What a DUF2190 family protein asks of a three-helix minibinder

The surface to be covered is a patch of β-strands edged by loops, mostly greasy in the middle and with a positively charged arginine at one side. It belongs to a DUF2190 family protein from Moraxellaceae, and the binder is a designed minibinder of 80 residues. Structures and binding effects here are all computed from models; none has been tested in the laboratory.

Target sequence: MANTTKSAIVAVTMLAMSELIGNRFVSAKGKQATADDPIFGIVPVDAKQGESVAVEILGVGIVESGGAIERGDKVGSDAQGCAVKSETGQFIALSSASGANEPVKVLLR

Starting binder sequence: HSEEEEERRKQRKFRGLMRWFREEVERAESEEEVEEVADEFTERFKDLLQRHQPNPEFIFEVVQDFRRVLDEKEEEIASR

Co-folded model of the target and the binder:
């Protein structure tokens, strides 16, 4: 399938440096992201420490919400790697969540 | 020794792409133009990554640069 320029997802394989929960943010160190981490991307599936995983780094990804999010909100990571509304968030929500533990589309740029 | 040289060759391709991106973003005058350049970067980045796979830490640095340049430009345009 040829990817279009506007919807393509770019992923890179890296080693999980901790247990990773799918549909959450991953830090540059290969660990589940926390609120203060620079975010590398999204891991789409669960992984154990030491497994090779594909991390989605550019394009549109799906991330679990940590709270209510409106389309257009800036989002970043909470302490568990979930997307939360944040004035300093790196990414833009492309869909909404009424509360925690819902899928949210985000633009990874 | 040849492994290090090959890694440097891979990295040079990505640095070239990033240089092109910085120049194009500098010229952009609207959010639409910025989005077009970012989309083109993403396609070319994906293409390079499929053919040349430098180490992930270097890839992270490139992606962080891309994100920072975009954020700064979008903020500049929004402040006009």
């Amino acid at each position: 399938m040829a990817n279009t320029t506007k919807s393509a997802i770019v992923a890179v394989t890296m080693l999980a440096m901790s247990e990773l929960i799918g549909n959450r943010f991953v830090s540059a160190k290969g660990k589940q992201a926390t609120a203060d981490d620079p975010i590398f991307g999204i891991v789409p599936v669960d992984a154990k420490q030491g497994e090779s995983v594909a991390v989605e780094i550019l394009g549109v990804g799906i991330v679990e919400s940590g709270g209510a999010i409106e389309r257009g909100d800036k989002v970043g990571s909470d302490a568990q790697g979930c997307a939360v509304k944040s004035e300093t968030g790196q990414f833009i929500a492309l869909s909404s969540a009424s509360g925690a533990n819902e899928p949210v589309k985000v633009l990874l740029r | 020794h040849s492994e290090e040289e090959e890694e440097r060759r891979k990295q040079r391709k990505f640095r070239g792409l990033m240089r092109w991106f910085r120049e194009e973003v500098e010229r952009a005058e609207s959010e639409e133009e910025v989005e077009e350049v970012a989309d083109e970067f993403t396609e070319r980045f994906k293409d390079l990554l499929q053919r040349h796979q430098p180490n992930p830490e270097f890839i992270f640095e490139v992606v962080q640069d891309f994100r920072r340049v975009l954020d700064e430009k979008e903020e500049e345009i929004a402040s006009r």

The target's strands supply Val10, Val12, Met14, Phe40, Ile57, Leu58 and Phe91, while its loops add Ala28, Pro38, Ile39 and the charged Arg109. The starting binder meets this patch with helices 2 and 3. From helix 2, Phe45 packs against Val10, Ile57 and Leu58. From helix 3, Ile59 and Phe60 reach Phe40, Phe66 covers Leu58 and Arg109, and the Arg67 side chain hydrogen-bonds to the backbone of Ile39, Phe40, Ile57 and Arg109. Binder residues Glu35 and Glu74 form salt bridges with Arg109.

Each candidate below changes the parent sequence, meaning the best design so far.

1. Q: On binder helix 2, Asp39 rests against the target's Lys6 and Lys46 lies along Val10. What does Asp39Leu + Lys46Gln do?

A: The pair is predicted to be deleterious, so the parent sequence stays. Gln46 still packs on Val10, but Leu39 finds no steady partner on the target. The lost Lys6 contact is the only visible difference, and it is a thin explanation for the result.

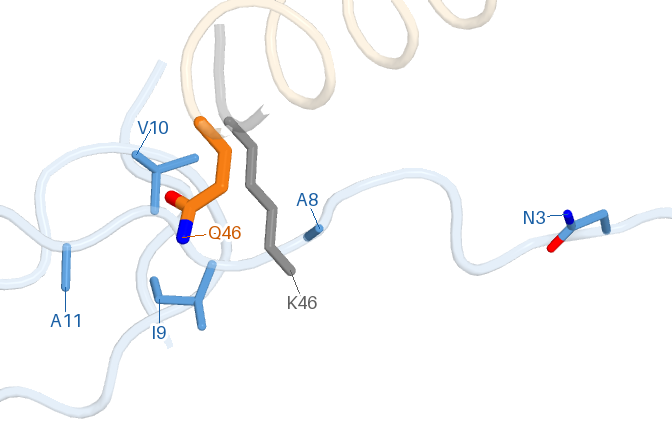
Close-up of the binder substitution Lys46Gln, old side chain gray and new one orange, beside the target's Ala8, Val10 and Ala11 in blue. These views use one predicted model apiece and draw its polar contacts as dashes; the text counts only contacts that most of the models share.

2. Q: Leu49, late in binder helix 2, only grazes the target's Val10, Ala11 and Val12, while Glu74 in helix 3 pairs with Arg109. How does Leu49Phe + Glu74Met fare?

A: It is predicted to weaken binding, and the parent sequence is kept. Phe49 does gain packing on Val10, but Met74 has no steady contact, and the whole binder shifts: Phe45 leaves Ile57 and Ile59 leaves Phe40. Uncharged methionine cannot form a salt bridge with Arg109, which probably contributes.

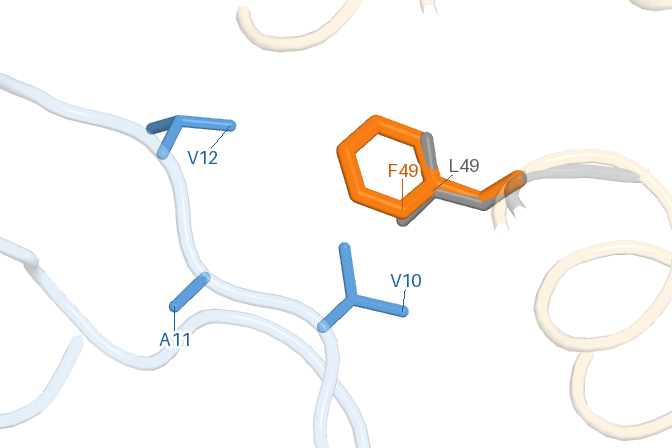
Close-up of Leu49Phe near the target's Val10, Ala11 and Val12, with the old binder laid onto the new pose.

3. Q: Lys46 packs on the target's Val10, and Phe66, in helix 3, covers Leu58 and Arg109. What follows from Lys46Val + Phe66Gly?

A: This candidate is predicted to be strongly deleterious and is dropped. The model no longer places the binder reliably, so its new contacts cannot be read. Glycine has no side chain to replace the large aromatic ring, a likely part of the problem, though the two substitutions are not separated.

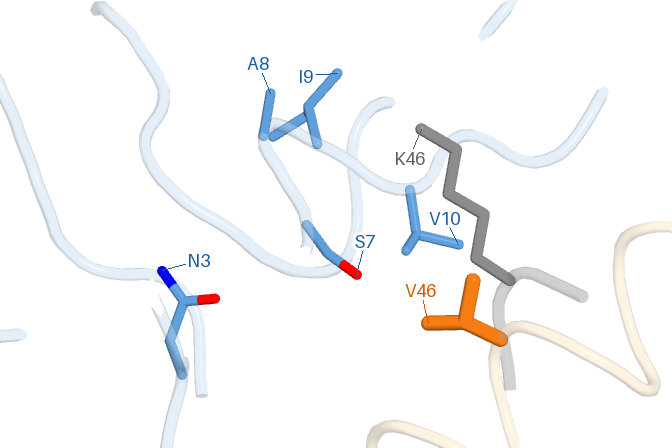
Close-up of Lys46Val on the binder, with the target's Ala8, Ile9 and Val10 nearby.

4. Q: Arg67 sits mid-interface on helix 3, hydrogen-bonding to several target backbone positions and packing on Phe91 and Arg109. Leu70, one turn further on, also packs on Arg109. Can both be plain hydrophobics, as in Arg67Leu + Leu70Met?

A: The prediction says no: binding is expected to weaken greatly, and the parent sequence remains in place. The binder's position becomes uncertain in the model. Leucine is nonpolar and cannot make the side-chain hydrogen bonds of Arg67, which is the likelier trouble, since Leu70Met swaps one hydrophobic residue for another.

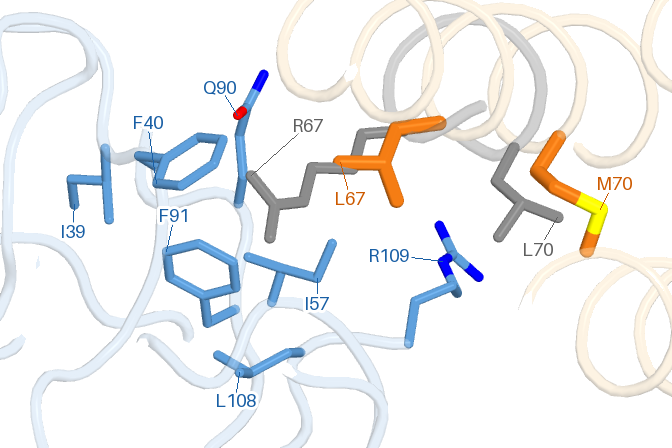
Close-up of Arg67Leu and Leu70Met against the target's Ile39, Ile57, Phe91 and Arg109.

5. Q: What if position 67 stays polar but changes charge? Glu43Gln + Arg67Glu tries this, together with a helix 2 residue that only skims the target's Thr5 and Ala8.

A: The candidate is predicted to be strongly deleterious, and the parent sequence carries on. Again no dependable placement emerges. Glutamate is shorter than arginine and oppositely charged, so it is probably a poor stand-in for Arg67's hydrogen bonds to the target backbone. Glu43 had little contact to lose.

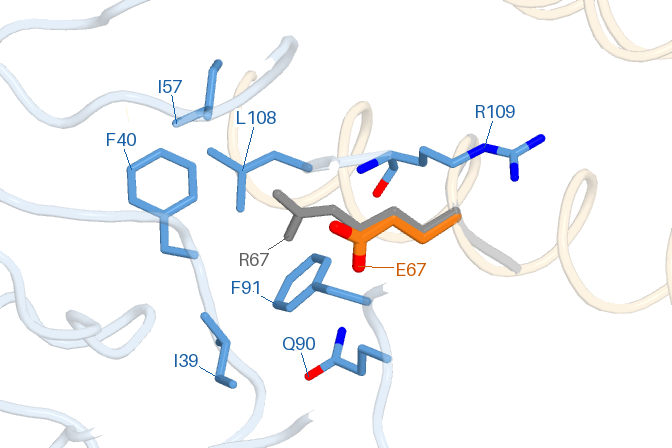
Close-up of Arg67Glu, laid onto the earlier design's pose, near the target's Ile39, Phe40, Ile57 and Leu108.

6. Q: Would a small, branched hydrophobic residue serve at both positions, as in Glu43Val + Arg67Val?

A: This too is predicted to weaken binding severely, and the substitutions are not kept. The model gives no trustworthy arrangement at the interface. Valine offers neither charge nor side-chain hydrogen bonds, so the loss of Arg67's polar role is a reasonable inference, although Glu43Val changes at the same time.

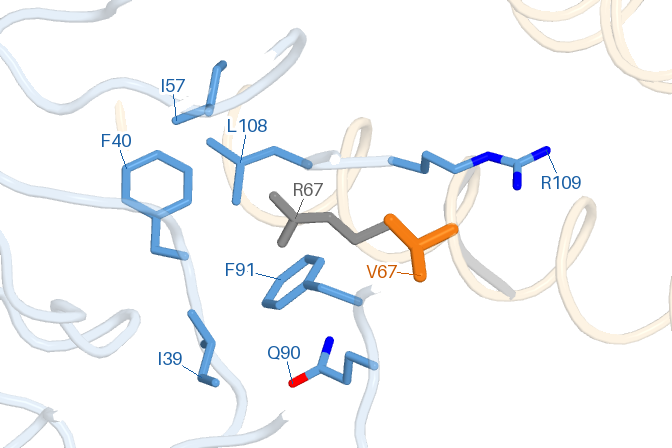
Close-up of Arg67Val, laid onto the earlier design's pose, beside the target's Phe40, Ile57, Phe91 and Arg109.

7. Q: Pro56 opens binder helix 3 and only brushes the target's Thr13 and Phe40. Glu35, in helix 2, holds a salt bridge with Arg109. What does Glu35Asp + Pro56Ile change?

A: It is predicted to be strongly beneficial, and both substitutions enter the parent sequence. Asp35 keeps the salt bridge, while Ile56 now packs on Val12, Met14 and Phe40. Nearby, Ile59 gains Val12 and Phe60 gains Pro38. The added hydrophobic contact suggests Ile56 matters most, but the pair is never split.

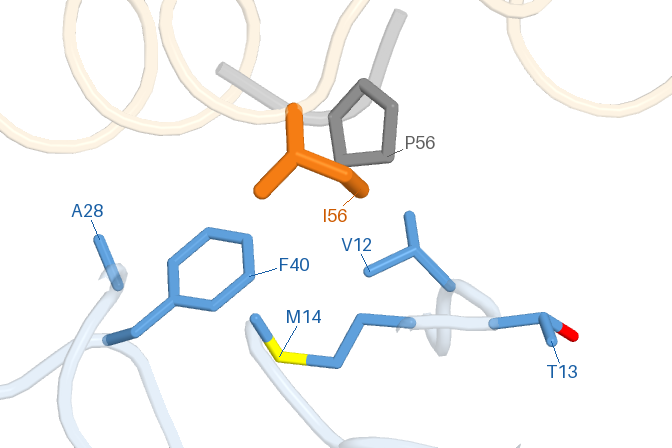
Close-up of Pro56Ile among the target's Val12, Thr13, Met14 and Phe40.

8. Q: In this new parent sequence, Asp39 hydrogen-bonds to the target's Ser7 and pairs with Arg109, and Phe45 packs on Val10, Ile57 and Leu58. What happens with Asp39Gln + Phe45Ala?

A: The prediction is neutral, so the parent sequence is unchanged. Gln39 loses both partners and Ala45 only grazes Leu58. Other binder residues move in: Phe41 packs on Leu58, Gln53 on Val12 and Val63 on Ile57. These new contacts may offset the losses, including Arg67's hydrogen bond to the Arg109 backbone.

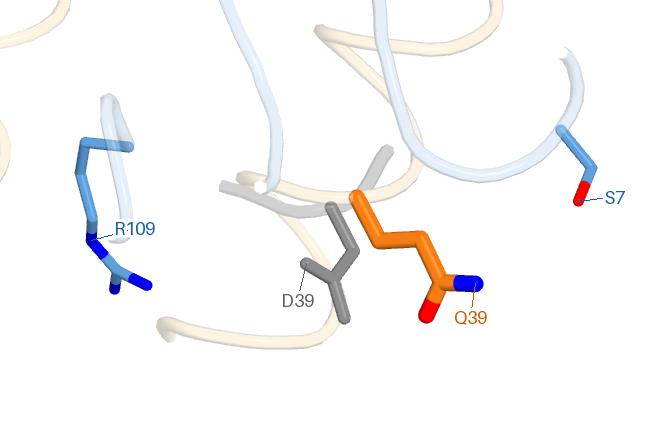
Close-up of Asp39Gln facing the target's Ser7 and Arg109.

9. Q: Phe60, on helix 3, nestles against the target's Ala28, Pro38 and Phe40. How does it take an added hydroxyl, in Lys46Met + Phe60Tyr?

A: Binding is predicted to weaken, and the parent sequence holds. Met46 keeps its packing on Val10, whereas Tyr60 keeps Ala28 and Phe40 but loses Pro38. A polar hydroxyl is plausibly unwelcome in such hydrophobic surroundings, though Lys46Met cannot be cleared of blame.

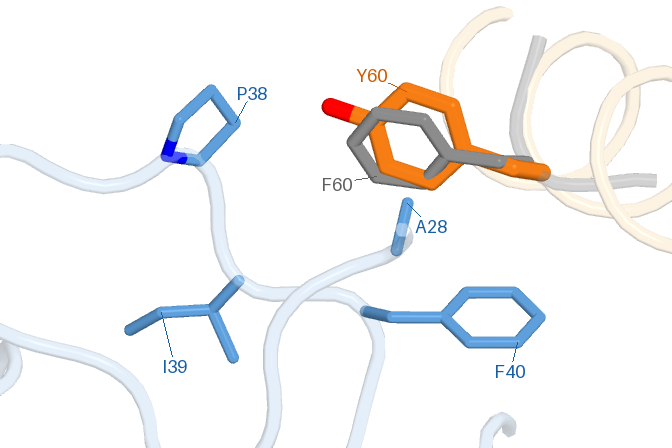
Close-up of Phe60Tyr with the target's Ala28, Pro38, Ile39 and Phe40.

10. Q: Thr42, in the middle of helix 2, packs on the target's Leu58, while Val25 in helix 1 touches nothing on the target. What does Val25Ile + Thr42Arg bring?

A: The candidate is predicted to be beneficial, and both substitutions are carried forward. Arg42 still packs on Leu58 and its side chain adds a hydrogen bond to the Arg109 backbone. Phe60 gains Ile39, Val63 gains Ile57, and Arg67 gains a hydrogen bond to the Leu108 backbone. In exchange, Asp35 and Asp39 lose their salt bridges with Arg109, and Ile56 leaves Val12. The longer, polar Arg42 is a plausible source of the gain; Ile25 still makes no target contact.

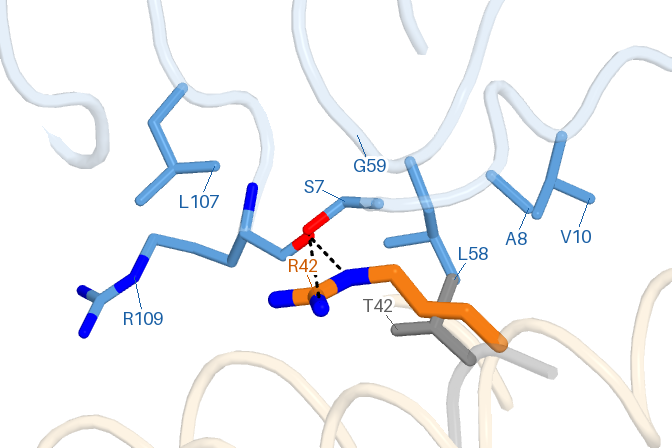
Close-up of Thr42Arg near the target's Leu58, Gly59 and Arg109.

11. Q: Phe66 still lies on the target's Leu58 and Arg109, and Glu74 still pairs with Arg109. What is the effect of Phe66Ser + Glu74Pro?

A: It is predicted to be strongly deleterious, leaving the parent sequence as it is. The binder cannot be placed with confidence. Serine is small and polar where a large aromatic ring sat, and proline tends to disrupt helices, so either change could be responsible.

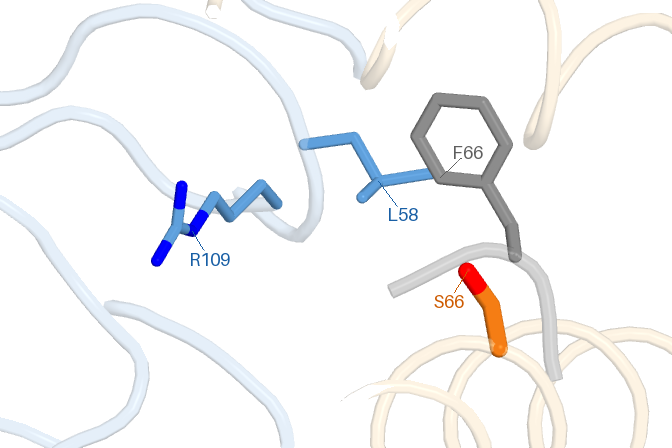
Close-up of Phe66Ser beside the target's Leu58 and Arg109.

12. Q: Could an aromatic residue with a hydroxyl replace Arg67? Gln64Asn + Arg67Tyr asks this while shortening Gln64, whose side chain hydrogen-bonds to the target's Gln90.

A: Binding is predicted to weaken greatly, and the parent sequence is retained. Tyr67 packs on Leu58 and Arg109 and hydrogen-bonds to the Leu108 backbone, but the links to Ile39, Phe40 and Ile57 vanish. Asn64 loses Gln90, Arg42 loses Leu58 and Val63 loses Ile57. One neutral hydroxyl probably cannot replace arginine's several hydrogen bonds.

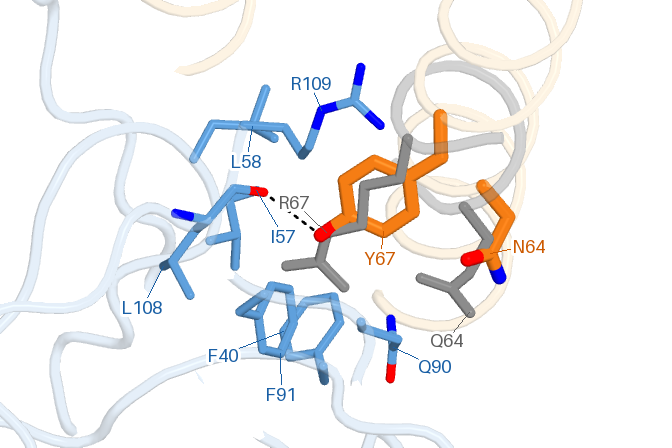
Close-up of Arg67Tyr and Gln64Asn near the target's Ile57, Leu58, Gln90 and Leu108.

13. Q: Phe45 packs on the target's Val10 and Leu58, and Ile56 on Met14 and Phe40. What becomes of Phe45His + Ile56Met?

A: The pair is predicted to be strongly deleterious and goes no further. His45 only skims its neighbors; Met56 trades Met14 for Val12 and keeps Phe40. Phe60 loses Ile39, although Arg42 gains Val10 and Val63 gains Leu58. Histidine's greater polarity may suit this hydrophobic area poorly, but the contacts do not fully explain so large a drop.

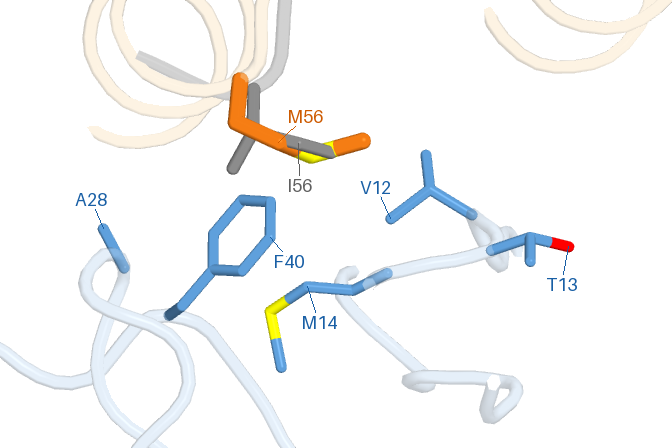
Close-up of Ile56Met with the target's Val12, Met14 and Phe40.

14. Q: Ile59 packs on the target's Val12 and Phe40, and Asp71, further along helix 3, pairs with Arg109. How do Ile59Tyr + Asp71Glu behave?

A: They are predicted to be deleterious, and the parent sequence stands. Tyr59 keeps both contacts. Glu71 still packs on Arg109 but now forms its salt bridge with the target's Lys74, as does the binder's Glu75. Arg42 gains Ala8 and Val63 gains Leu58, yet Leu49 loses Val12, Gln53 its hydrogen bond to the Thr13 backbone, and Ile56 loses Met14. The bulkier, more polar tyrosine may disturb this packing.

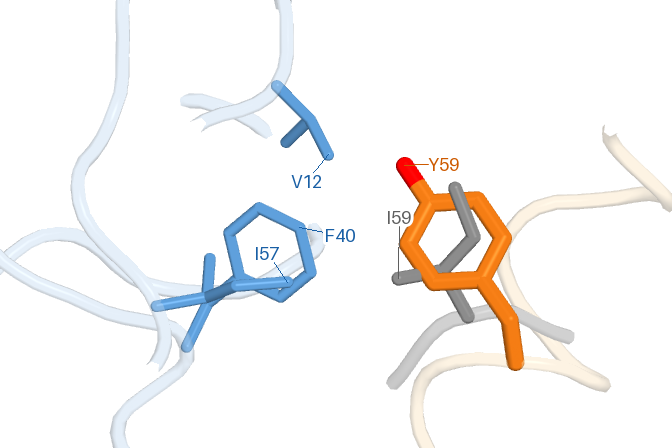
Close-up of Ile59Tyr against the target's Val12, Phe40 and Ile57.

15. Q: Gln53, in the loop between helices 2 and 3, hydrogen-bonds through its side chain to the target's Thr13 backbone. What does Gln53Pro + Arg67Val do in the current parent sequence?

A: It is predicted to be strongly deleterious, so neither substitution is adopted. Pro53 has no steady target contact, and Val67 retains only packing on Arg109. Arg42 also leaves Leu58, and Val63 leaves Ile57. Both new side chains are nonpolar and cannot make the hydrogen bonds they replace, a likely reason for the loss.

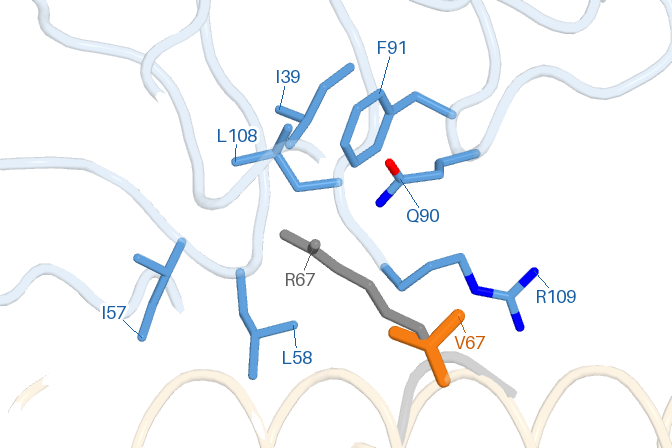
Close-up of Arg67Val beside the target's Ile39, Ile57, Phe91 and Leu108.

16. Q: Asp39 now barely meets the target's Ser7, while Lys46 still packs on Val10. What if one becomes aromatic and the other changes charge, in Asp39Phe + Lys46Glu?

A: The effect is predicted to be neutral, and the parent sequence is left alone. Phe39 merely skims Lys6 and Ala8, Glu46 keeps Val10, and Arg42 adds packing on Arg109. With so little contact lost, a flat result is unsurprising.

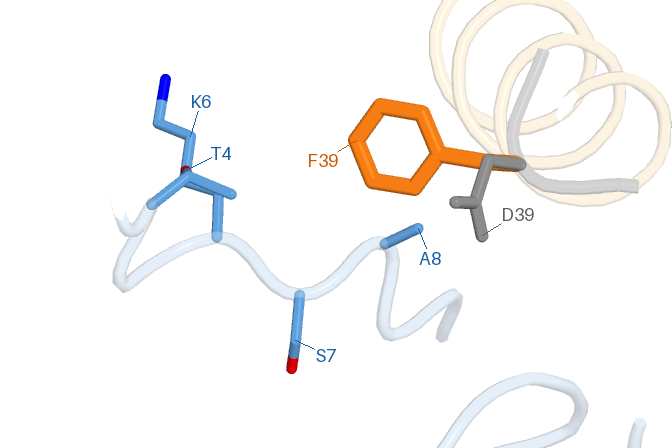
Close-up of Asp39Phe near the target's Lys6, Ser7 and Ala8.

17. Q: Ile59 and Phe60 sit side by side on helix 3, touching Val12 and Phe40, and Ala28, Pro38, Ile39 and Phe40 respectively. Can the aromatic and aliphatic residues trade places, as Ile59Phe + Phe60Ile?

A: The swap is predicted to weaken binding severely, and the parent sequence is kept. The model loses a dependable pose. Total hydrophobicity hardly changes, so side-chain shape and size at each position probably matter, though neither substitution is tested alone.

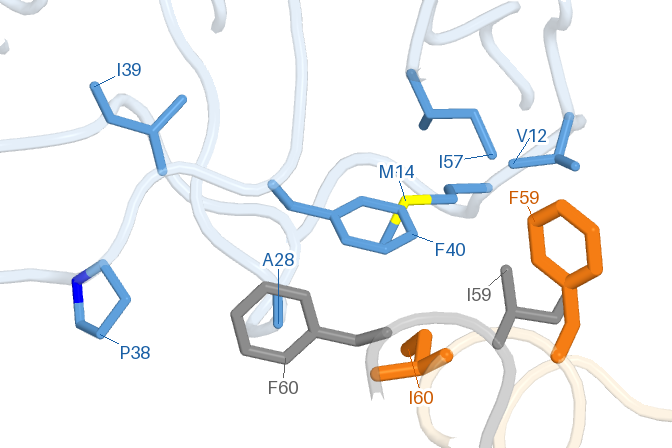
Close-up of Ile59Phe and Phe60Ile among the target's Val12, Ala28, Pro38, Ile39 and Phe40.

The best design overall is therefore candidate 10, which carries Glu35Asp, Pro56Ile, Val25Ile and Thr42Arg. Its predicted binding is far stronger than the starting design's, and its modeled interface is confident.

Final binder sequence: HSEEEEERRKQRKFRGLMRWFREEIERAESEEEVDEVADEFRERFKDLLQRHQPNIEFIFEVVQDFRRVLDEKEEEIASR

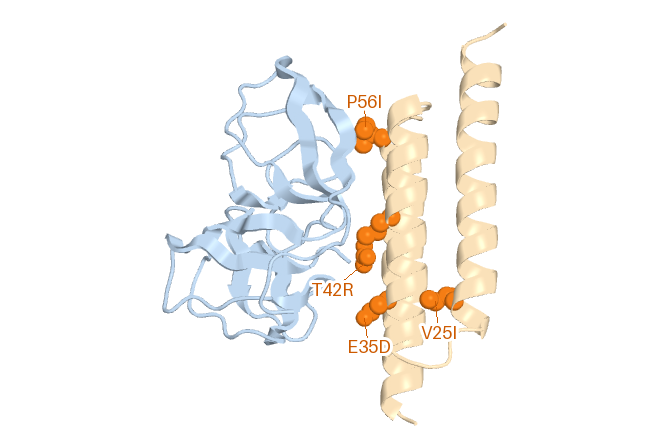
The whole final complex, with the target pale blue, the binder pale orange and the side chains that differ from the start shown as orange spheres.

What does this target want from a binder? The predictions favor arginine at position 67 above all. Leucine, glutamate, tyrosine and valine there each accompany a large predicted loss, always alongside a second substitution. The likely need is a long, polar side chain that hydrogen-bonds to the backbone around the target's Ile39, Phe40, Ile57 and Leu108.

Around it, the predictions favor well-fitted hydrophobics: Phe66 over Leu58 and Arg109, Ile56 and Ile59 near Phe40, and Phe60 against Ala28, Pro38 and Ile39. Glycine or serine at 66, tyrosine at 59 or 60, and the exchange of Ile59 with Phe60 all appear in weakened candidates. Arg42 looks useful for reaching the Arg109 backbone while covering Leu58.

Acidic residues at 71 and 74 suit positively charged Arg109, but their separate worth is unproven. Positions 39 and 46 seem more forgiving, since Asp39Phe + Lys46Glu is neutral. Position 45 is ambiguous: alanine appears in a neutral pair, histidine in a strongly deleterious one. The predictions advise against removing Arg67 or shrinking Phe66, and urge caution with proline at 53 or 74, and with added polarity where the target is greasy.